# Tuning a minibinder against 8-oxo-dGTP diphosphatase

The target is 8-oxo-dGTP diphosphatase from Paenibacillus: MEESIKLYTVCLIVNDSRILLLNRQHDDYKGFIAPGGRIEFPESPIECAIREVQEETGLLVRNLKFKGLAEYMNPDKERYMIFNYITHDFEGTLIEDGREGKPEWVRIADISDIDMQENFKRRIPLFFKEGTFETHMNRYQEGMKEEHVIKM

The starting design was a 66-residue minibinder: HKMTPLEQAKYARGVLEFSIDELAFPEEVHIYGGEKKKAKAARKKMKILKKALKAVRKLVKELEAE

Computed backbone of the complex, before any changes:
Amino acid sequence: MEESIKLYTVCLIVNDSRILLLNRQHDDYKGFIAPGGRIEFPESPIECAIREVQEETGLLVRNLKFKGLAEYMNPDKERYMIFNYITHDFEGTLIEDGREGKPEWVRIADISDIDMQENFKRRIPLFFKEGTFETHMNRYQEGMKEEHVIKM
Amino acid sequence: HKMTPLEQAKYARGVLEFSIDELAFPEEVHIYGGEKKKAKAARKKMKILKKALKAVRKLVKELEAE
């Protein structure tokens, strides 16, 4: 079985004590998700993050800071990698409705109480720590194995 | 070594927590990749596991109070 690798980005856009999420209400996968998507050949991870934010929210983001990698390996030799970015530097007007939901500013204090993707929700505190992080979930090897490494 | 009922409940709690976390990662990336059916399938399993986890957490709490 040949190894496969799929690359994604997520961008956490911050405005004071709020973050920008996408509220999915118009199809049968409901709830909040982060702005992001699959990296498409031949764009770089940062080009993907900027493109996905513009497409999904209407905003132009700048000065993206790399925060780290989140990785998952499964029994089928599939590797999934998410490049995580944060920025406070944005301009433009939010679109009213996007393909991935309505862009909405959500207070960080309210995150624990909203219906959103669990895996991204768990990473949010790491975006606000100094330095970069790496999370690694290895389901390819037998046994339970999860590693969280924060590098500066 | 024989596990106490409390130790058994805590072990089951850990297994359920781990299983939920394993599903949460593919749920996230499948939605980013436009694979909505796969994301929904993971979410459905997570929902079932969360119900079981709630019950096991209640059992742990009751056994700790003894």

The target's site combined a largely aromatic and hydrophobic strand surface (Y8, V10, Y72, Y80, I82), a helix carrying N119, F120, R122 and R123, and loops bearing Y29, Q117 and R139. The binder's first helix lay across this surface, while its second met the Y29 loop and E118. All structures and outcomes here were computed, not measured in an experiment.

## 1. E28P

Modelling E28P suggested far poorer binding than the starting design. In the binder's first helix, E28 had packed against the target's I82, Q117, N119 and F120, hydrogen-bonded to N119 and formed a salt bridge with R123. Proline cannot make those polar bonds and tends to disrupt helices, which may explain why no reliable pose emerged.

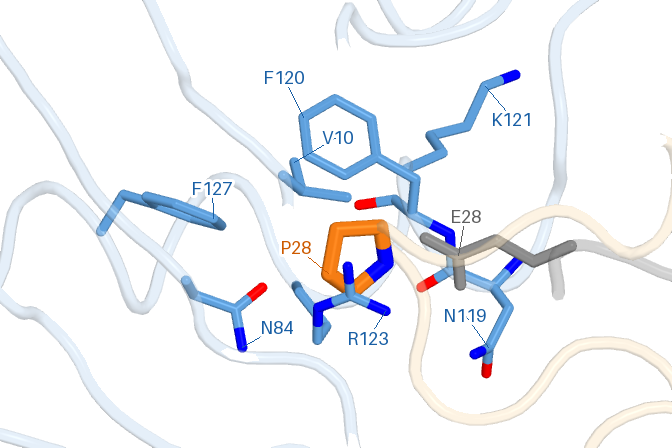
E28P overlaid on the earlier pose near the target's N119, F120 and R123, with the old side chain gray, the new one orange and target residues blue. Dashes in these pictures mark polar contacts in a single prediction; the discussion ignores those that don't recur across predictions.

## 2. Y32R

In the Y32R variant, the binder's predicted hold was weaker. This first-helix tyrosine had rested on the target's Y8, V10, G36 and G37 and hydrogen-bonded to Q117. Arginine kept V10 and bonded to the backbone of A34, but brought its positive charge near R123. Lost ring packing and repulsion probably both hurt.

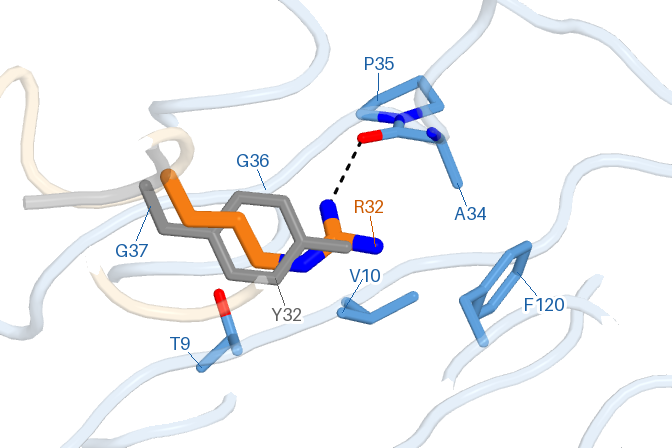
Y32R with the target's V10, A34, G36 and G37.

## 3. I31Q

Changing I31 to glutamine loosened the modelled grip. Also in the first helix, the isoleucine had leaned on the target's Y29. Glutamine kept that contact, reached I33 and hydrogen-bonded to E100, but the binder's K36 lost Y29 and its salt bridges to the target's D27 and D28. An extra hydrogen bond did not guarantee a better interface.

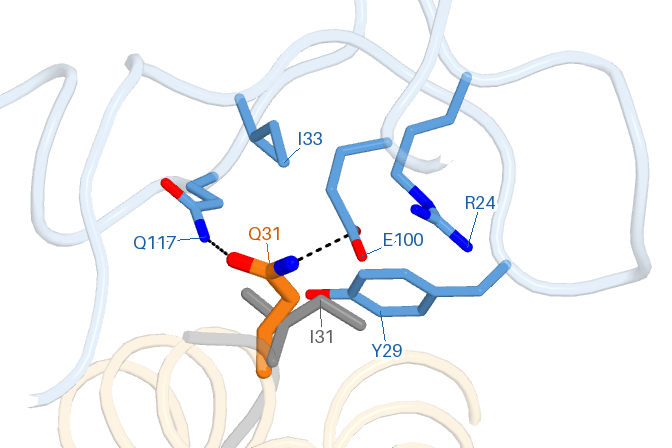
I31Q among the target's Y29, I33 and E100.

## 4. D21L

D21L made for a better predicted binder. The first-helix aspartate had only grazed the target's R122 and M137, whereas leucine packed against R122, plausibly along the hydrocarbon part of its side chain. Among other shifts, the binder's E27 and the backbone of A24 gained hydrogen bonds to the target's Q117. This candidate became the running best.

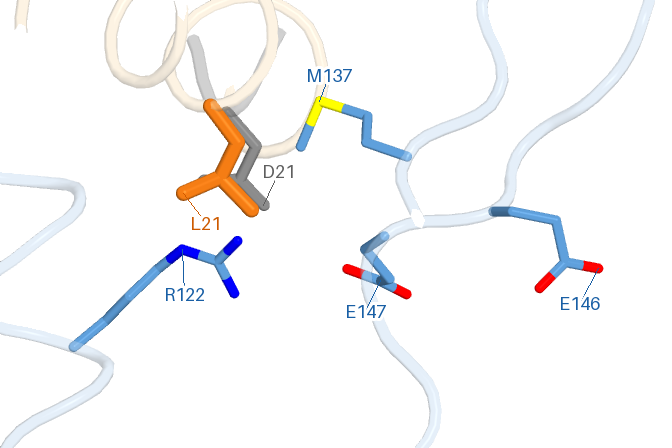
D21L beside the target's R122 and M137.

## 5. P26M

Predicted affinity improved with P26M. Proline, in the first helix, had touched only the target's Y72, while methionine reached both Y72 and Y80. A long, flexible, nonpolar side chain suits such aromatic faces. The binder's E22 also gained a hydrogen bond to Y72, and F18 settled against M137 and R139. The running best now carried D21L and P26M.

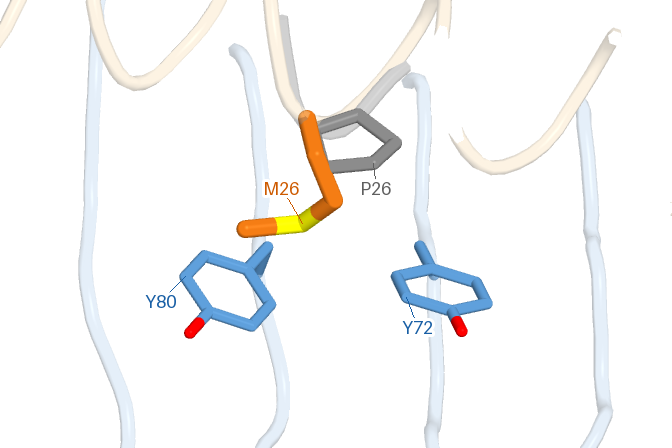
P26M with the target's Y72 and Y80.

## 6. E27D

E27D was roughly neutral for computed affinity. Glutamate in the first helix had hydrogen-bonded to the target's Y29 and Q117 and packed against Y29. Aspartate preserved all of this and added packing on Q117, so the shorter acid apparently did the same job. The running best kept E27.

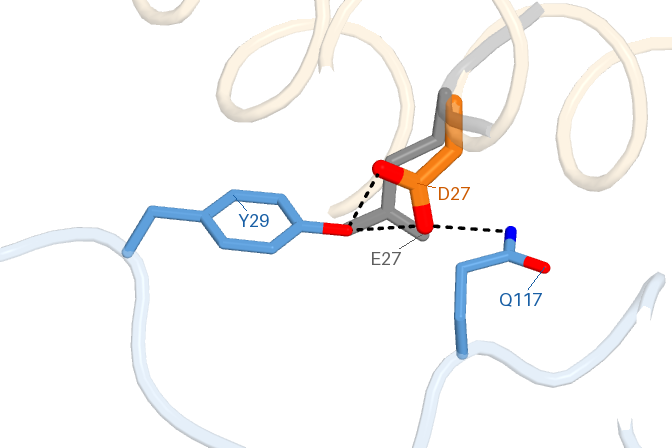
E27D with the target's Y29 and Q117.

## 7. F18Y

Modelling F18Y suggested essentially unchanged binding. Both rings, in the first helix, lay against the target's M137, R139, K145 and E146. Tyrosine added a hydrogen bond to the backbone of N138, perhaps merely replacing one to water. The mutation was not kept.

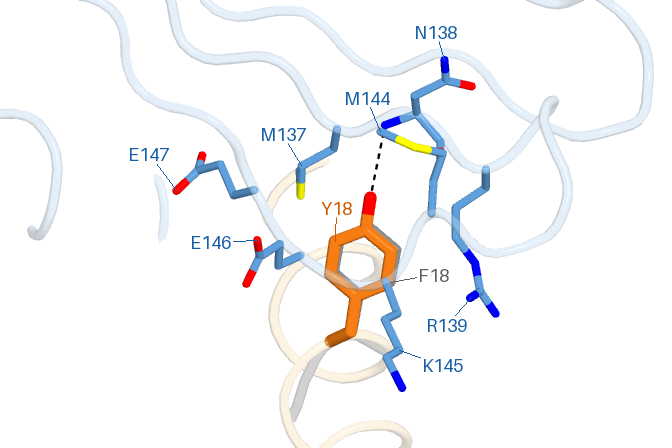
F18Y near the target's M137, N138, R139, K145 and E146.

## 8. G33K

With G33K, the predicted hold was far weaker than that of the running best. The first-helix glycine had just brushed the target's Y8, and the lysine variant found no convincing pose. There may be no room for a large side chain here, or the binder may need glycine's backbone flexibility.

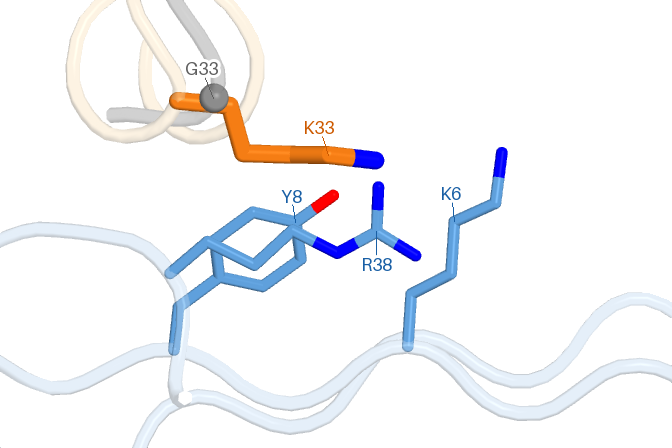
G33K overlaid on the earlier pose near the target's K6, Y8 and R38.

## 9. A39V

A39V left the modelled grip neither clearly tighter nor looser. Alanine and valine both packed against the target's Y29 from the binder's second helix. The added bulk found no new partner, and the binder's E27 lost its hydrogen bond to Y29 without evident cost. Alanine stayed.

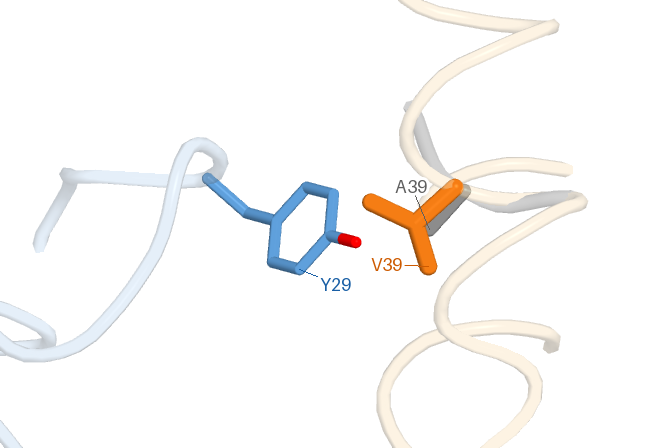
A39V against the target's Y29.

## 10. E28K

E28K made for a much worse predicted binder. Where glutamate had bonded to the target's N119 and paired with R123, lysine gave no dependable pose. Reversing the charge likely turned attraction to R123 into repulsion.

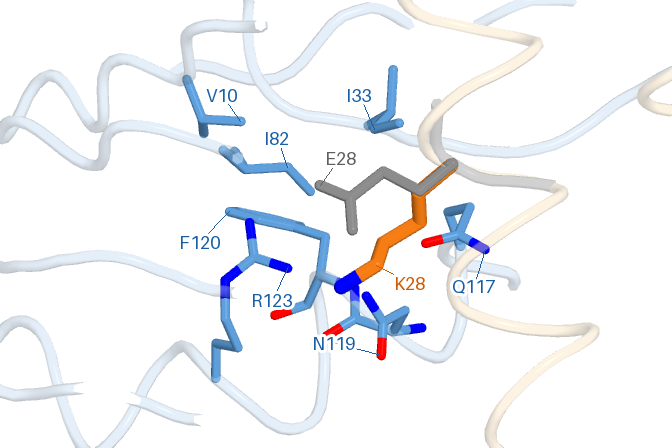
E28K overlaid on the earlier pose near the target's Q117, N119, F120 and R123.

## 11. M26A

Computed affinity fell with M26A. Methionine had spanned the target's Y72 and Y80, but alanine made no lasting contact, and the binder's neighbouring F25 lost Y80 too. Alanine favors helices, so this suggests that methionine's earlier gain came from its reach rather than simply from removing proline.

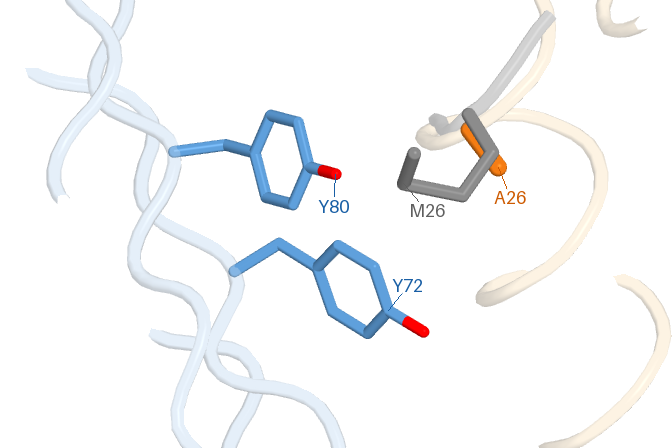
M26A with the target's Y72 and Y80.

## 12. Y32E

Y32E was strongly affinity-reducing in the prediction. In the running best, the tyrosine packed against the target's Y8, V10, I33, G36 and G37, with hydrogen bonds to the backbones of A34 and R38. The glutamate variant had no reliable pose. Since both charges had fared worse here, the pocket appeared to prefer an uncharged ring.

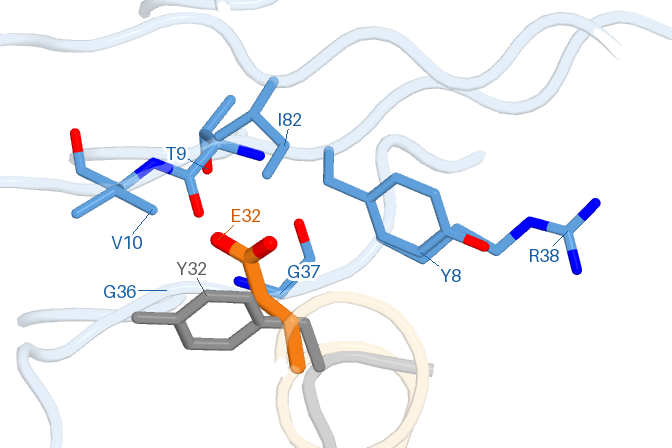
Y32E overlaid on the earlier pose near the target's Y8, V10, G36 and G37.

## 13. E27H

Modelling E27H suggested poorer binding. Histidine still packed on the target's Y29 and bonded to Q117, but lost glutamate's hydrogen bond to Y29. The binder's A39 and K40 also left Y29, and R43 lost its bond to the backbone of the target's K30. The ring may have unsettled the second helix's fit against this loop, which aspartate had preserved.

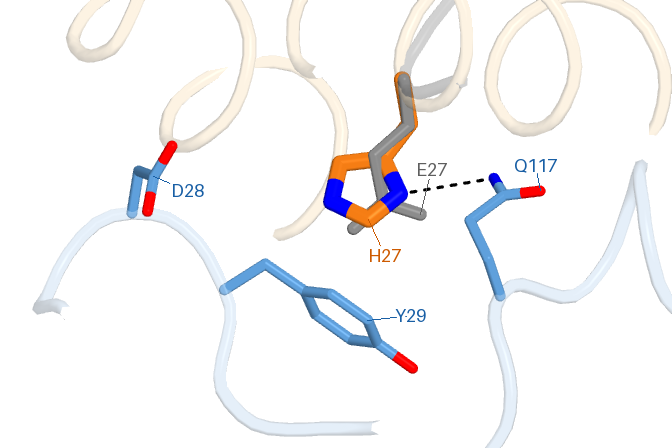
E27H with the target's D28, Y29 and Q117.

## 14. E28D

The E28D variant had a weaker predicted hold. Aspartate packed only against the target's Q117, giving up I82, F120, the hydrogen bond to N119 and the salt bridge to R123. The charge was the same, so the shorter side chain probably could not reach.

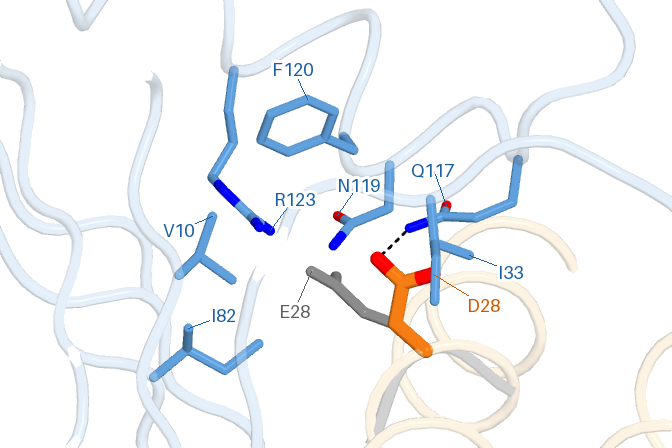
E28D near the target's I82, Q117, N119, F120 and R123.

## 15. F18L

F18L made little difference to the modelled grip. Phenylalanine had packed on the target's M137, R139, K145 and E146, while leucine only skimmed R139, K145 and E146. The contacts alone did not explain this tolerance, though the patch may contribute little. F18 was retained.

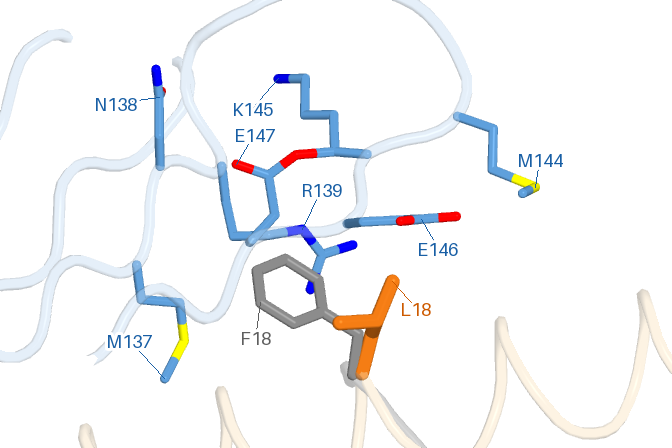
F18L near the target's M137, R139, K145 and E146.

## 16. R43Q

R43Q made for a binder predicted to be about as good as the running best. In the second helix, glutamine kept arginine's packing on the target's Y29 but lost its hydrogen bond to the backbone of K30. That bond seemed dispensable by itself. The mutation was not carried forward.

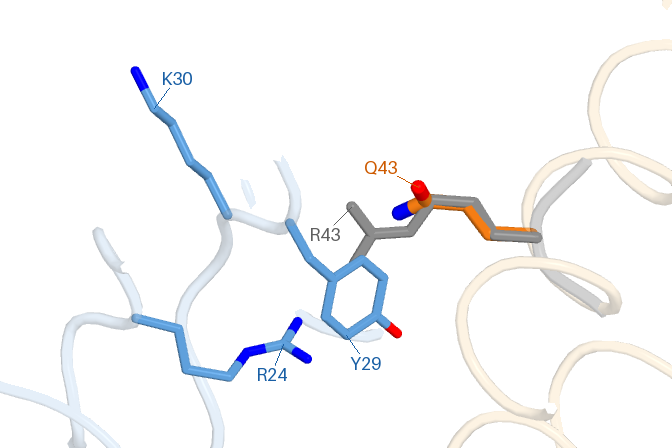
R43Q beside the target's Y29 and K30.

## 17. G33Y

Predicted affinity dropped sharply with G33Y. Glycine's light touch on the target's Y8 gave way to a variant with no credible pose. Tyrosine and lysine differ chemically but are both large, so crowding or the loss of glycine's flexibility could explain both results.

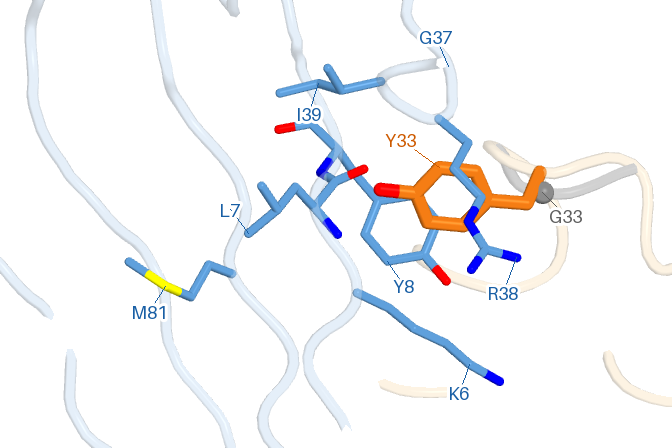
G33Y overlaid on the earlier pose near the target's K6, Y8, G37 and R38.

## The best design

Candidate 5, carrying D21L and P26M, was the best overall. Its modelled interface was confident, and it was predicted to bind far better than the starting design.

Its sequence: HKMTPLEQAKYARGVLEFSILELAFMEEVHIYGGEKKKAKAARKKMKILKKALKAVRKLVKELEAE

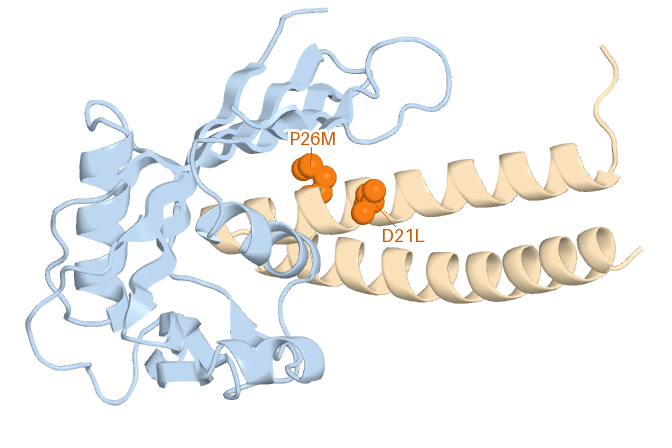
The final complex, with the target pale blue, the binder pale orange and the side chains of D21L and P26M as orange spheres.

## What this target wants

The predictions favored a core in the binder's first helix: glutamate at 28, long enough to reach the target's N119 and R123, tyrosine at 32 against Y8, V10 and the backbone around G36, and glycine at 33. The binder's F25 and V29 also packed on the strand surface, though neither was varied.

Around that core, the models preferred nonpolar reach, with leucine at 21 against the target's R122 and methionine at 26 across Y72 and Y80. Beside the target's Y29, they favored either acid at 27 and isoleucine over glutamine at 31. Positions 18, 39 and 43 tolerated the substitutions tried.

The predictions argued most strongly against proline or lysine at 28, glutamate at 32 and large side chains at 33. They also disfavored shortening the side chain at 26 or 28, histidine at 27 and arginine at 32.